# Varying a nanobody against a CobQ/CobB/MinD/ParA domain protein

The surface covered by this nanobody consisted mainly of helices and an adjoining loop, with a hydrophobic patch bordered by a lysine and a glutamate. It belonged to a CobQ/CobB/MinD/ParA nucleotide binding domain protein from Sutterellaceae. All structures and binding changes described here were predicted by computation, and none was checked by measurement.

Target sequence: MKKISIMNQKGGVGKSMLASQFAFYCALKLNLHVLFVDLDQQGNSTKVLRSSGLAKQSAKTAGQLIYNGGTIPEKDEFLIVGADPLLAHLESEGKASYNKFIKNFYLTLNEIKENYDVCIFDTSPTPDVRAVCALALSDYAISPIELNQEALDGVQALYKDIEKVQAINPELNFLGLLPNRVVSNPFQKENLRDLVLAYGKILLKGSDGKAVCIPSRSAISEAQAQGRPVWTGDKSTAEKVWREIRRVFEALAQAMCLESRAVEIIKEE

Starting nanobody: QLQLVESGGGLVQAGGSMRLSCAASRNIFLFAVGWHRQAPGKQRELVAKIMFGDTDYADSVKGRFTISRDNTKNTVYLQMNSLKVEDTAVYYCAAESFNSGREYWGQGTQVTVSS

This is the structural model for those sequences.
Amino acid sequence: MKKISIMNQKGGVGKSMLASQFAFYCALKLNLHVLFVDLDQQGNSTKVLRSSGLAKQSAKTAGQLIYNGGTIPEKDEFLIVGADPLLAHLESEGKASYNKFIKNFYLTLNEIKENYDVCIFDTSPTPDVRAVCALALSDYAISPIELNQEALDGVQALYKDIEKVQAINPELNFLGLLPNRVVSNPFQKENLRDLVLAYGKILLKGSDGKAVCIPSRSAISEAQAQGRPVWTGDKSTAEKVWREIRRVFEALAQAMCLESRAVEIIKEE
Amino acid sequence: QLQLVESGGGLVQAGGSMRLSCAASRNIFLFAVGWHRQAPGKQRELVAKIMFGDTDYADSVKGRFTISRDNTKNTVYLQMNSLKVEDTAVYYCAAESFNSGREYWGQGTQVTVSS
């Protein structure tokens, strides 16, 4: 089971969209067994995935498993460990509890690791115990970033936070930054150029060696609101959005060394 | 990479005590760390393991051996008491990553228990 944390410096800035849509991609396009763990107490990714009817929600929740430990008894091939209100209170237990929380989370995930190909953490919006637990137990991390000056000014702080976690998880591979909500205008083109000049080595790259990005499209927001894969819905719109976002998910899957499961030879129309 | 270096081995009389040390080159918090031993002509066997402060022992050493960890020194210890001739072996420190399952091994230290 390969594990990835979807990070963000700012809540709601494409973290949940990237996490949930990548989960759909892994399950439906790669035919992988997916465990999704929602560490954001607002539960936006849980809502998207549950509304789809494609993923099953566990009776176990993320905050309860971190705080108390326990087992995940479900064996569904696309499973959600949803957010709960306890997630917001884990930090109040203090730093002495971090080892207990990491231990609880590790033991739970290790017990089921052979049931799933990929585990996706939708992390907390703040750098707290929830993010530390996810990153400590992750193989990979990725951070979506908006192309504005505030986000660009925050890149060094993000890199320092990654280095801190790498001190306790030296096998954590930061896959890089992923420009999100990209529009074609002179201001964003300049900001992208500045990001590439300053931080080009840490941008997620496609197979051609070029940085990938997620465009600003109302169809993405609509798919999230309707709880569905972005490549579904109105056929012409879905095909266009898929052409734009496919490079991102292919680059991410390649960087994680994810391979498709063999599909049974039963054709469906 | 993680490097492991064992020390503290040598010759001891039966009924005696010895402490082995395993120094790690970096933080080992997210590793299961254990001692294995290989006696002449025998297969390597797990002796003791520590993970998040939880310990596990082979039946042959329960009550005589104690594994412990000092995270501030990145070091794991094996305290061996009431040593028997059958405890004679090369003792290896090994660490397994929680995340990757990758195993790291030390070079081993000889422990010889004389009657």

All three binding loops of the nanobody took part. In CDR1, R26, F29 and L30 lay against the target's helices and its P170. In CDR2, F52 and D54 met the helix carrying target K103. In CDR3, F98 and N99 reached target Y106 and L137, respectively, while S97, S100 and Y104 hydrogen-bonded to target E171.

Each mutant was compared with its parent, the best design up to that point. Mutations always refer to the nanobody.

## 1. F52→R

When F52→R was introduced, the prediction was looser binding. In the parent, this CDR2 phenylalanine rested against target I102, K103 and Y106. The mutant could not be placed reliably on the target, so its contacts were unknown. Arginine plausibly suited the site poorly because it replaced a hydrophobic ring with a positive charge beside a lysine. F52 was kept.

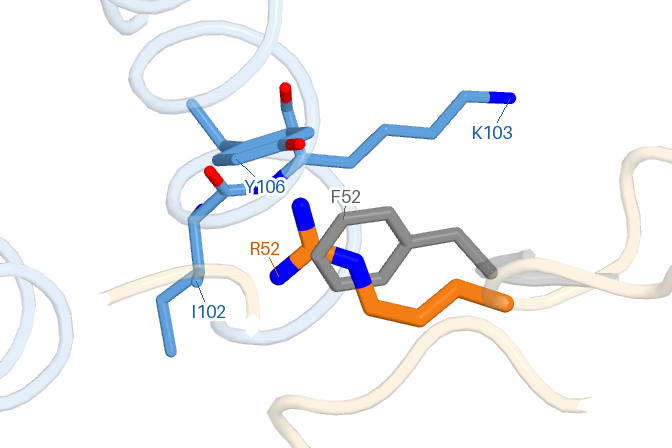
F52→R laid onto the parent's pose near target I102, K103 and Y106, with the old side chain gray, the new one orange and target residues blue. These views use one predicted model apiece and draw its polar contacts as dashes; the text goes by what most predictions agree on, which may be fewer bonds.

## 2. Y104→H

In predicted binding, the Y104→H mutant was essentially unchanged. The CDR3 tyrosine had hydrogen-bonded to target E171, whereas histidine made no lasting contact. That bond therefore seemed dispensable, perhaps because nanobody S97 and S100 also served the same carboxylate. The parent was retained.

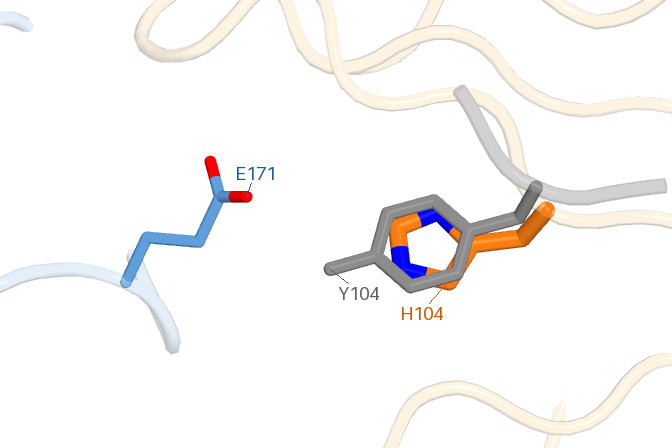
Y104→H beside target E171.

## 3. L30→D

Computation placed L30→D below the parent. The CDR1 leucine had nestled against target A136, I168 and N169, and no dependable model of the complex emerged with aspartate. A carboxylate is costly to remove from water, and the nonpolar alanine and isoleucine side chains probably offered little in return. The mutation was dropped.

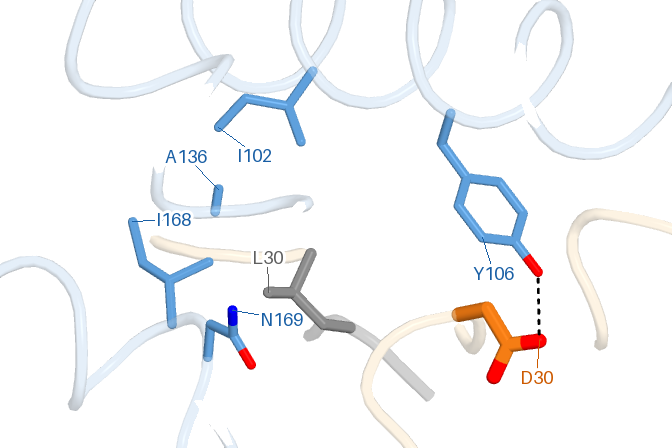
L30→D among target I102, Y106, A136, I168 and N169.

## 4. F52→Q/F98→I

With F52→Q/F98→I, binding was predicted to loosen. Both phenylalanines had touched target Y106, and F52 had also covered target I102 and K103. The mutant's position on the target was uncertain. A polar glutamine may have matched this hydrophobic surface badly, as arginine apparently had, but its effect could not be separated from that of the isoleucine. Neither mutation was kept.

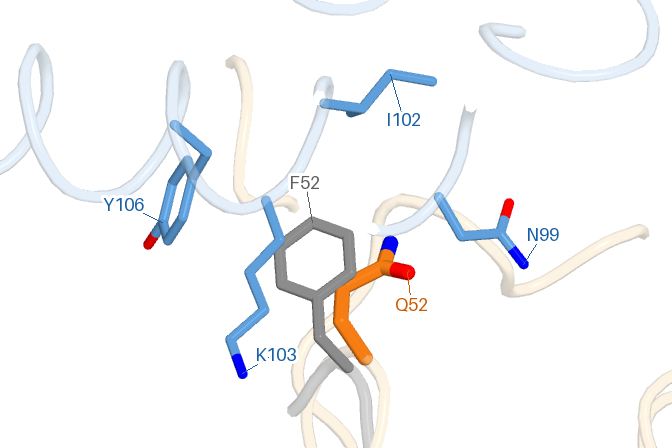
F52→Q near target N99, I102, K103 and Y106.

## 5. N99→Y

Modelled binding was impaired in the N99→Y mutant. Nanobody N99 had hydrogen-bonded to target N169 and to the backbone of target A136, while lying against target L137. The tyrosine version gave no trustworthy bound structure. A bond to backbone demands a precise distance and angle, which a long aromatic side chain was unlikely to reproduce in place of a compact amide. Asparagine stayed.

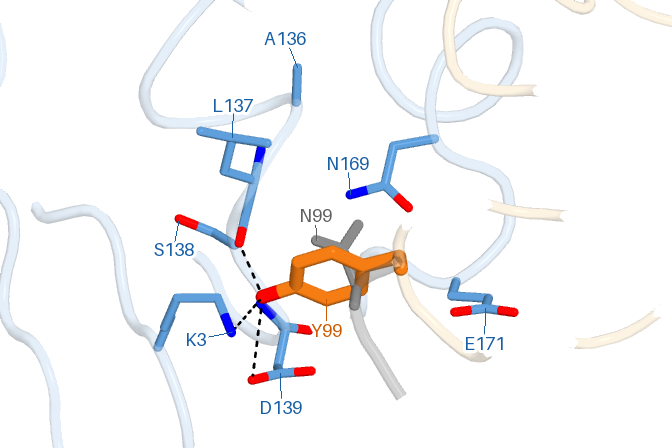
N99→Y with surrounding target residues, including A136, L137 and N169.

## 6. G53→D

The calculation ranked G53→D above the parent. Glycine had made no persistent contact, but aspartate formed a salt bridge with target K103, joining its CDR2 neighbor D54. Elsewhere, nanobody N27 came to rest on target I168, while L30 lost touch with I168 and F52 with target I102.

The added charge pairing was the likeliest source of the gain, since it put an idle position to use beside a positive side chain. This mutant became the parent.

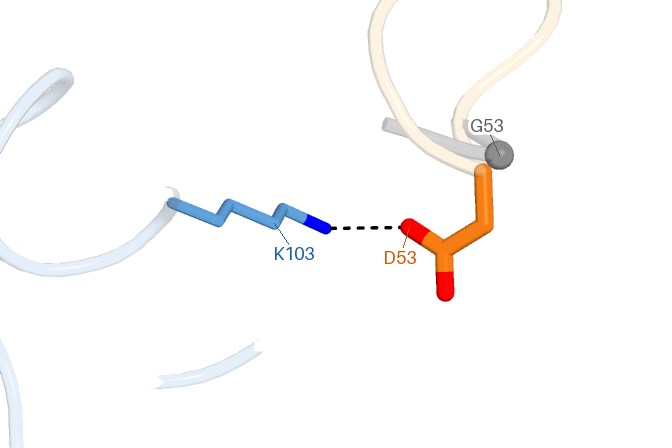
G53→D beside target K103.

## 7. L30→F/S100→N

Introducing L30→F/S100→N gave much looser predicted binding. In the parent, L30 lay against target A136 and N169, and S100 hydrogen-bonded to target E171. No reliable arrangement was found for the mutant. Both replacements were larger than the originals, so crowding was possible at either site, and neither could be blamed alone. Both were discarded.

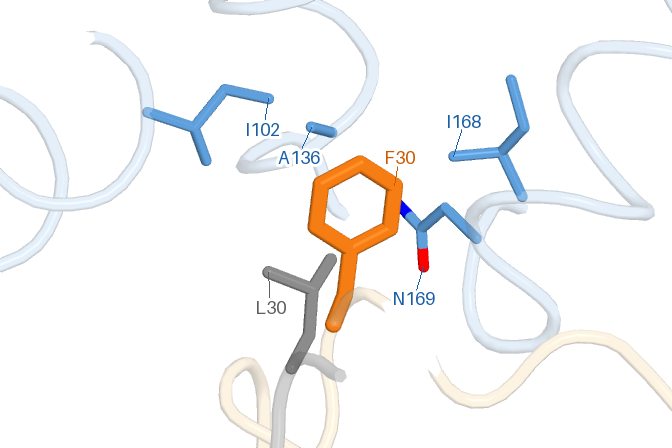
L30→F near target I102, A136, I168 and N169.

## 8. S97→Y

In terms of computed binding, the S97→Y mutant was impaired. The serine's hydrogen bond to target E171 gave way to a tyrosine that leaned on E171 and bonded to target N169 instead. Nanobody N99 lost its own bond to N169, although L30 regained target I168. The new contacts apparently did not make up for a small hydroxyl group placed directly at the carboxylate. S97 was retained.

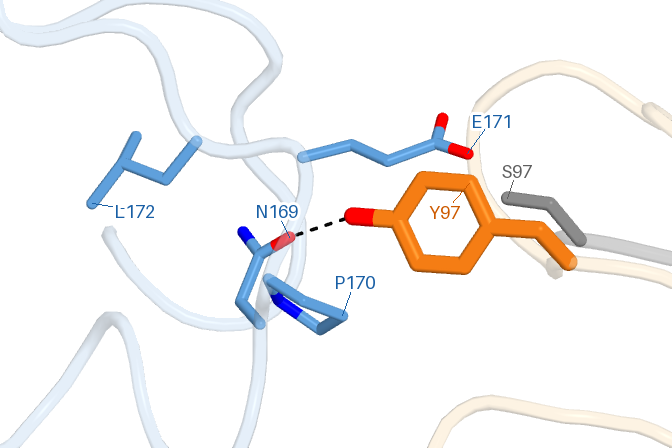
S97→Y beside target N169, P170, E171 and L172.

## 9. F98→W

Modelling against the target put F98→W below the parent. Tryptophan kept the contact with target Y106 and extended to target L137. Nanobody M51 also reached Y106, and L30 took over from N27 at target I168. These contacts did not explain the decline. The larger ring may have strained the loop, and in any case broader contact did not guarantee a better prediction. The parent stood.

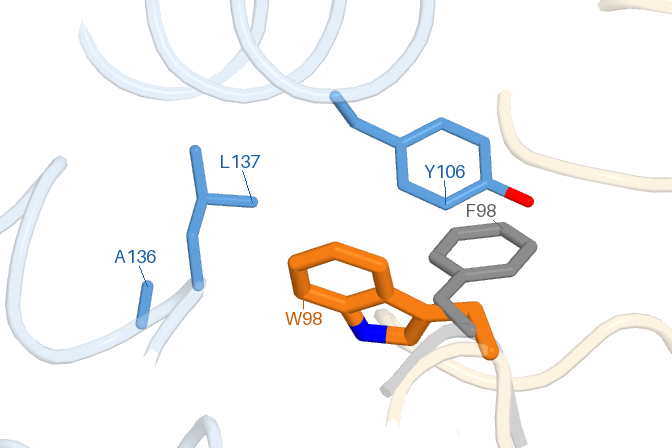
F98→W near target Y106, A136 and L137.

## 10. F29→Q/L30→F

Once F29→Q/L30→F was introduced, binding was expected to be far looser. Nanobody F29 had covered target N99 and I102, with L30 against target A136 and N169. The mutant had no credible docked position.

Both mutants containing L30→F had now fallen steeply, which suggested that a rigid ring fitted position 30 badly. That mutation was never tested alone, however, and the loss of hydrophobic character at position 29 could also have mattered. The pair was rejected.

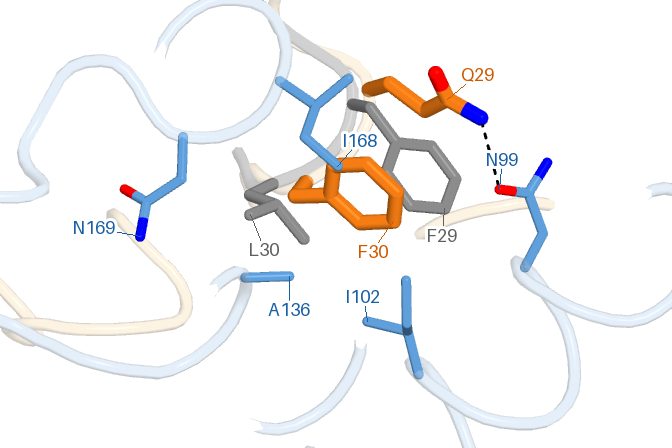
F29→Q/L30→F with target N99, I102, A136, I168 and N169.

## 11. S97→R

Predicted binding was severely impaired in the S97→R mutant. The serine that bonded to target E171 was gone, and the complex could no longer be modelled with confidence. Arginine might seem a natural partner for glutamate, but a salt bridge needs room as well as opposite charges. Together with the tyrosine result, this implied that position 97 favored a short side chain. Serine again stayed.

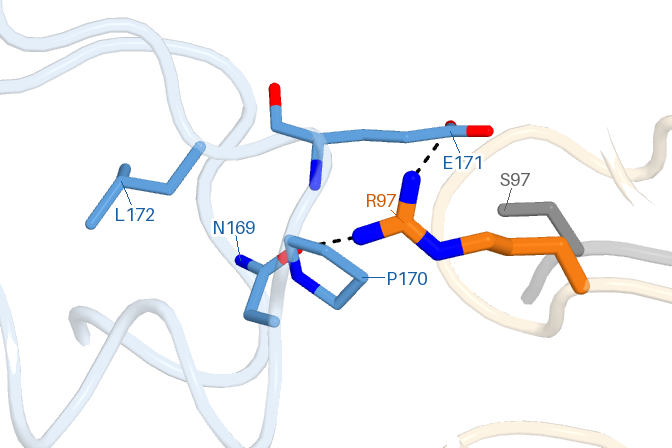
S97→R beside target N169, P170, E171 and L172.

## 12. F29→L

Computation placed F29→L about level with the parent. Leucine still touched target N99 but no longer reached target I102. A smaller hydrophobic residue thus appeared sufficient, and the aromatic ring seemed inessential. With no clear gain, the parent kept F29.

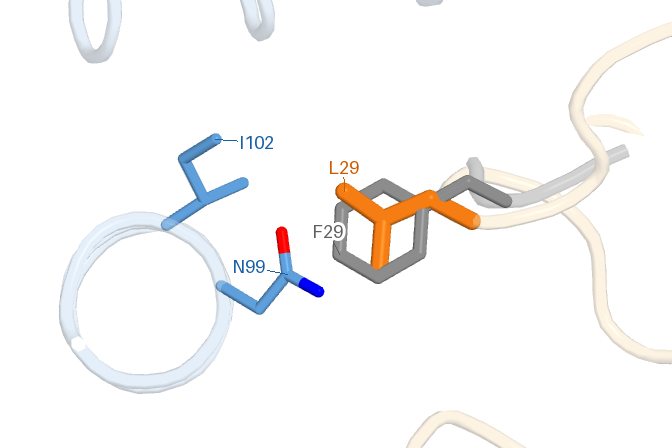
F29→L near target N99 and I102.

## 13. F98→L/S100→T

When F98→L/S100→T was introduced, the prediction was tighter binding. Leucine preserved the contact with target Y106. Threonine maintained the hydrogen bond to target E171 and also packed against that residue.

Threonine carries a hydroxyl like serine's plus a methyl group, which may have improved the fit, while leucine may have settled against the tyrosine more easily than a ring. Neither mutation was isolated, so the gain belonged to the pair. Both joined G53→D in the new parent.

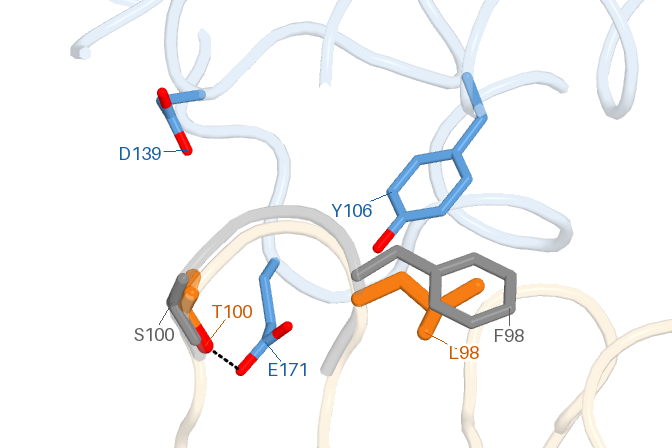
F98→L/S100→T with target Y106, D139 and E171.

## 14. R26→I

In modelled binding, the R26→I mutant was improved. Both side chains rested on target P170, and the only contact change was the loss of the hydrogen bond from nanobody N99 to target N169. The contacts alone therefore did not account for the gain. A reasonable inference was that compact, nonpolar isoleucine complemented the proline ring better than flexible, charged arginine. The mutation was carried forward.

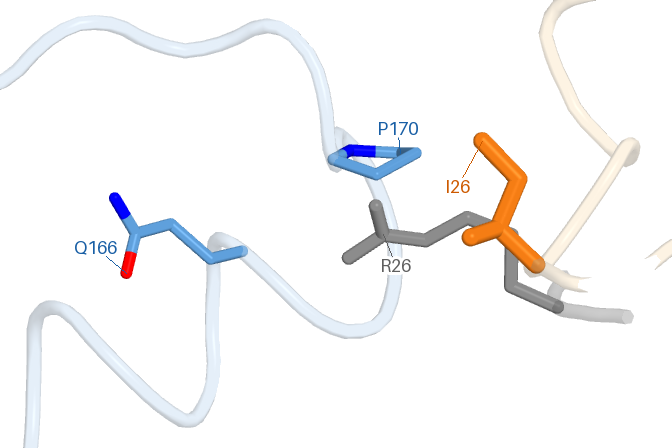
R26→I near target Q166 and P170.

## 15. F31→Y

The calculation ranked F31→Y roughly even with the parent. This CDR1 phenylalanine lay against target E171, whereas tyrosine only grazed it. The added hydroxyl seemed to offer no advantage, and the reduced contact to cost little. F31 was retained.

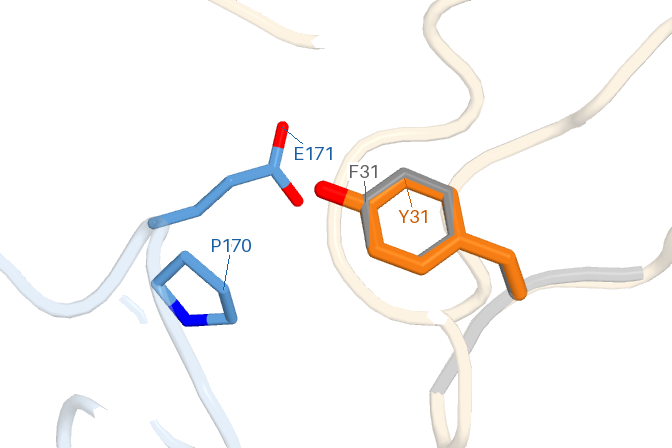
F31→Y beside target P170 and E171.

## The resulting design and the target's preferences

The best design overall carried R26→I/G53→D/F98→L/S100→T. It was predicted to bind far better than the starting nanobody, and its interface was modelled with confidence.

Final sequence: QLQLVESGGGLVQAGGSMRLSCAASINIFLFAVGWHRQAPGKQRELVAKIMFDDTDYADSVKGRFTISRDNTKNTVYLQMNSLKVEDTAVYYCAAESLNTGREYWGQGTQVTVSS

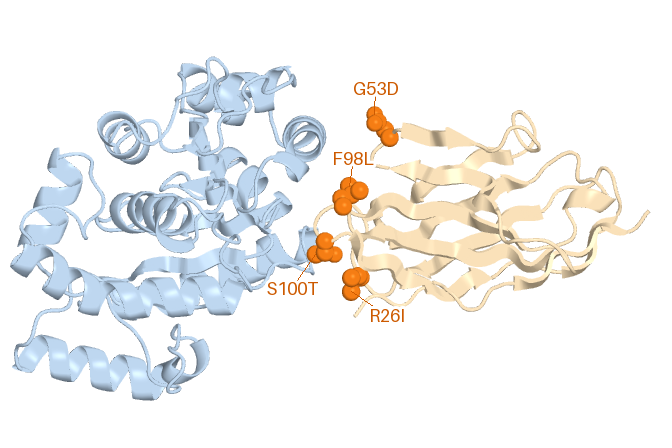
The whole final complex, with the target pale blue, the nanobody pale orange and side chains that differ from the start as orange spheres.

The predictions favored hydrophobic side chains of suitable size over the nonpolar surface. In the final model, nanobody I26 lay on target P170, L30 on target A136, I168 and N169, F52 on target K103 and Y106, and L98 on target Y106. Position 29 accepted either phenylalanine or leucine, and positions 31 and 104 tolerated the aromatic exchanges tried.

At the polar sites, the predictions favored short, well-matched partners. Aspartates at nanobody positions 53 and 54 paired with target K103, and the small hydroxyl residues S97 and T100 bonded to target E171. Nanobody N99 and N27 bonded to the target backbone at A136 and A167, respectively, although N27 was never varied.

The changes to avoid, according to the predictions, were a charge in place of hydrophobic packing, as with aspartate at 30 or arginine at 52, and added bulk at 97, 98, 99 and possibly 30. Added charge was favored where it reached an opposite charge without replacing a side chain already engaged with the target.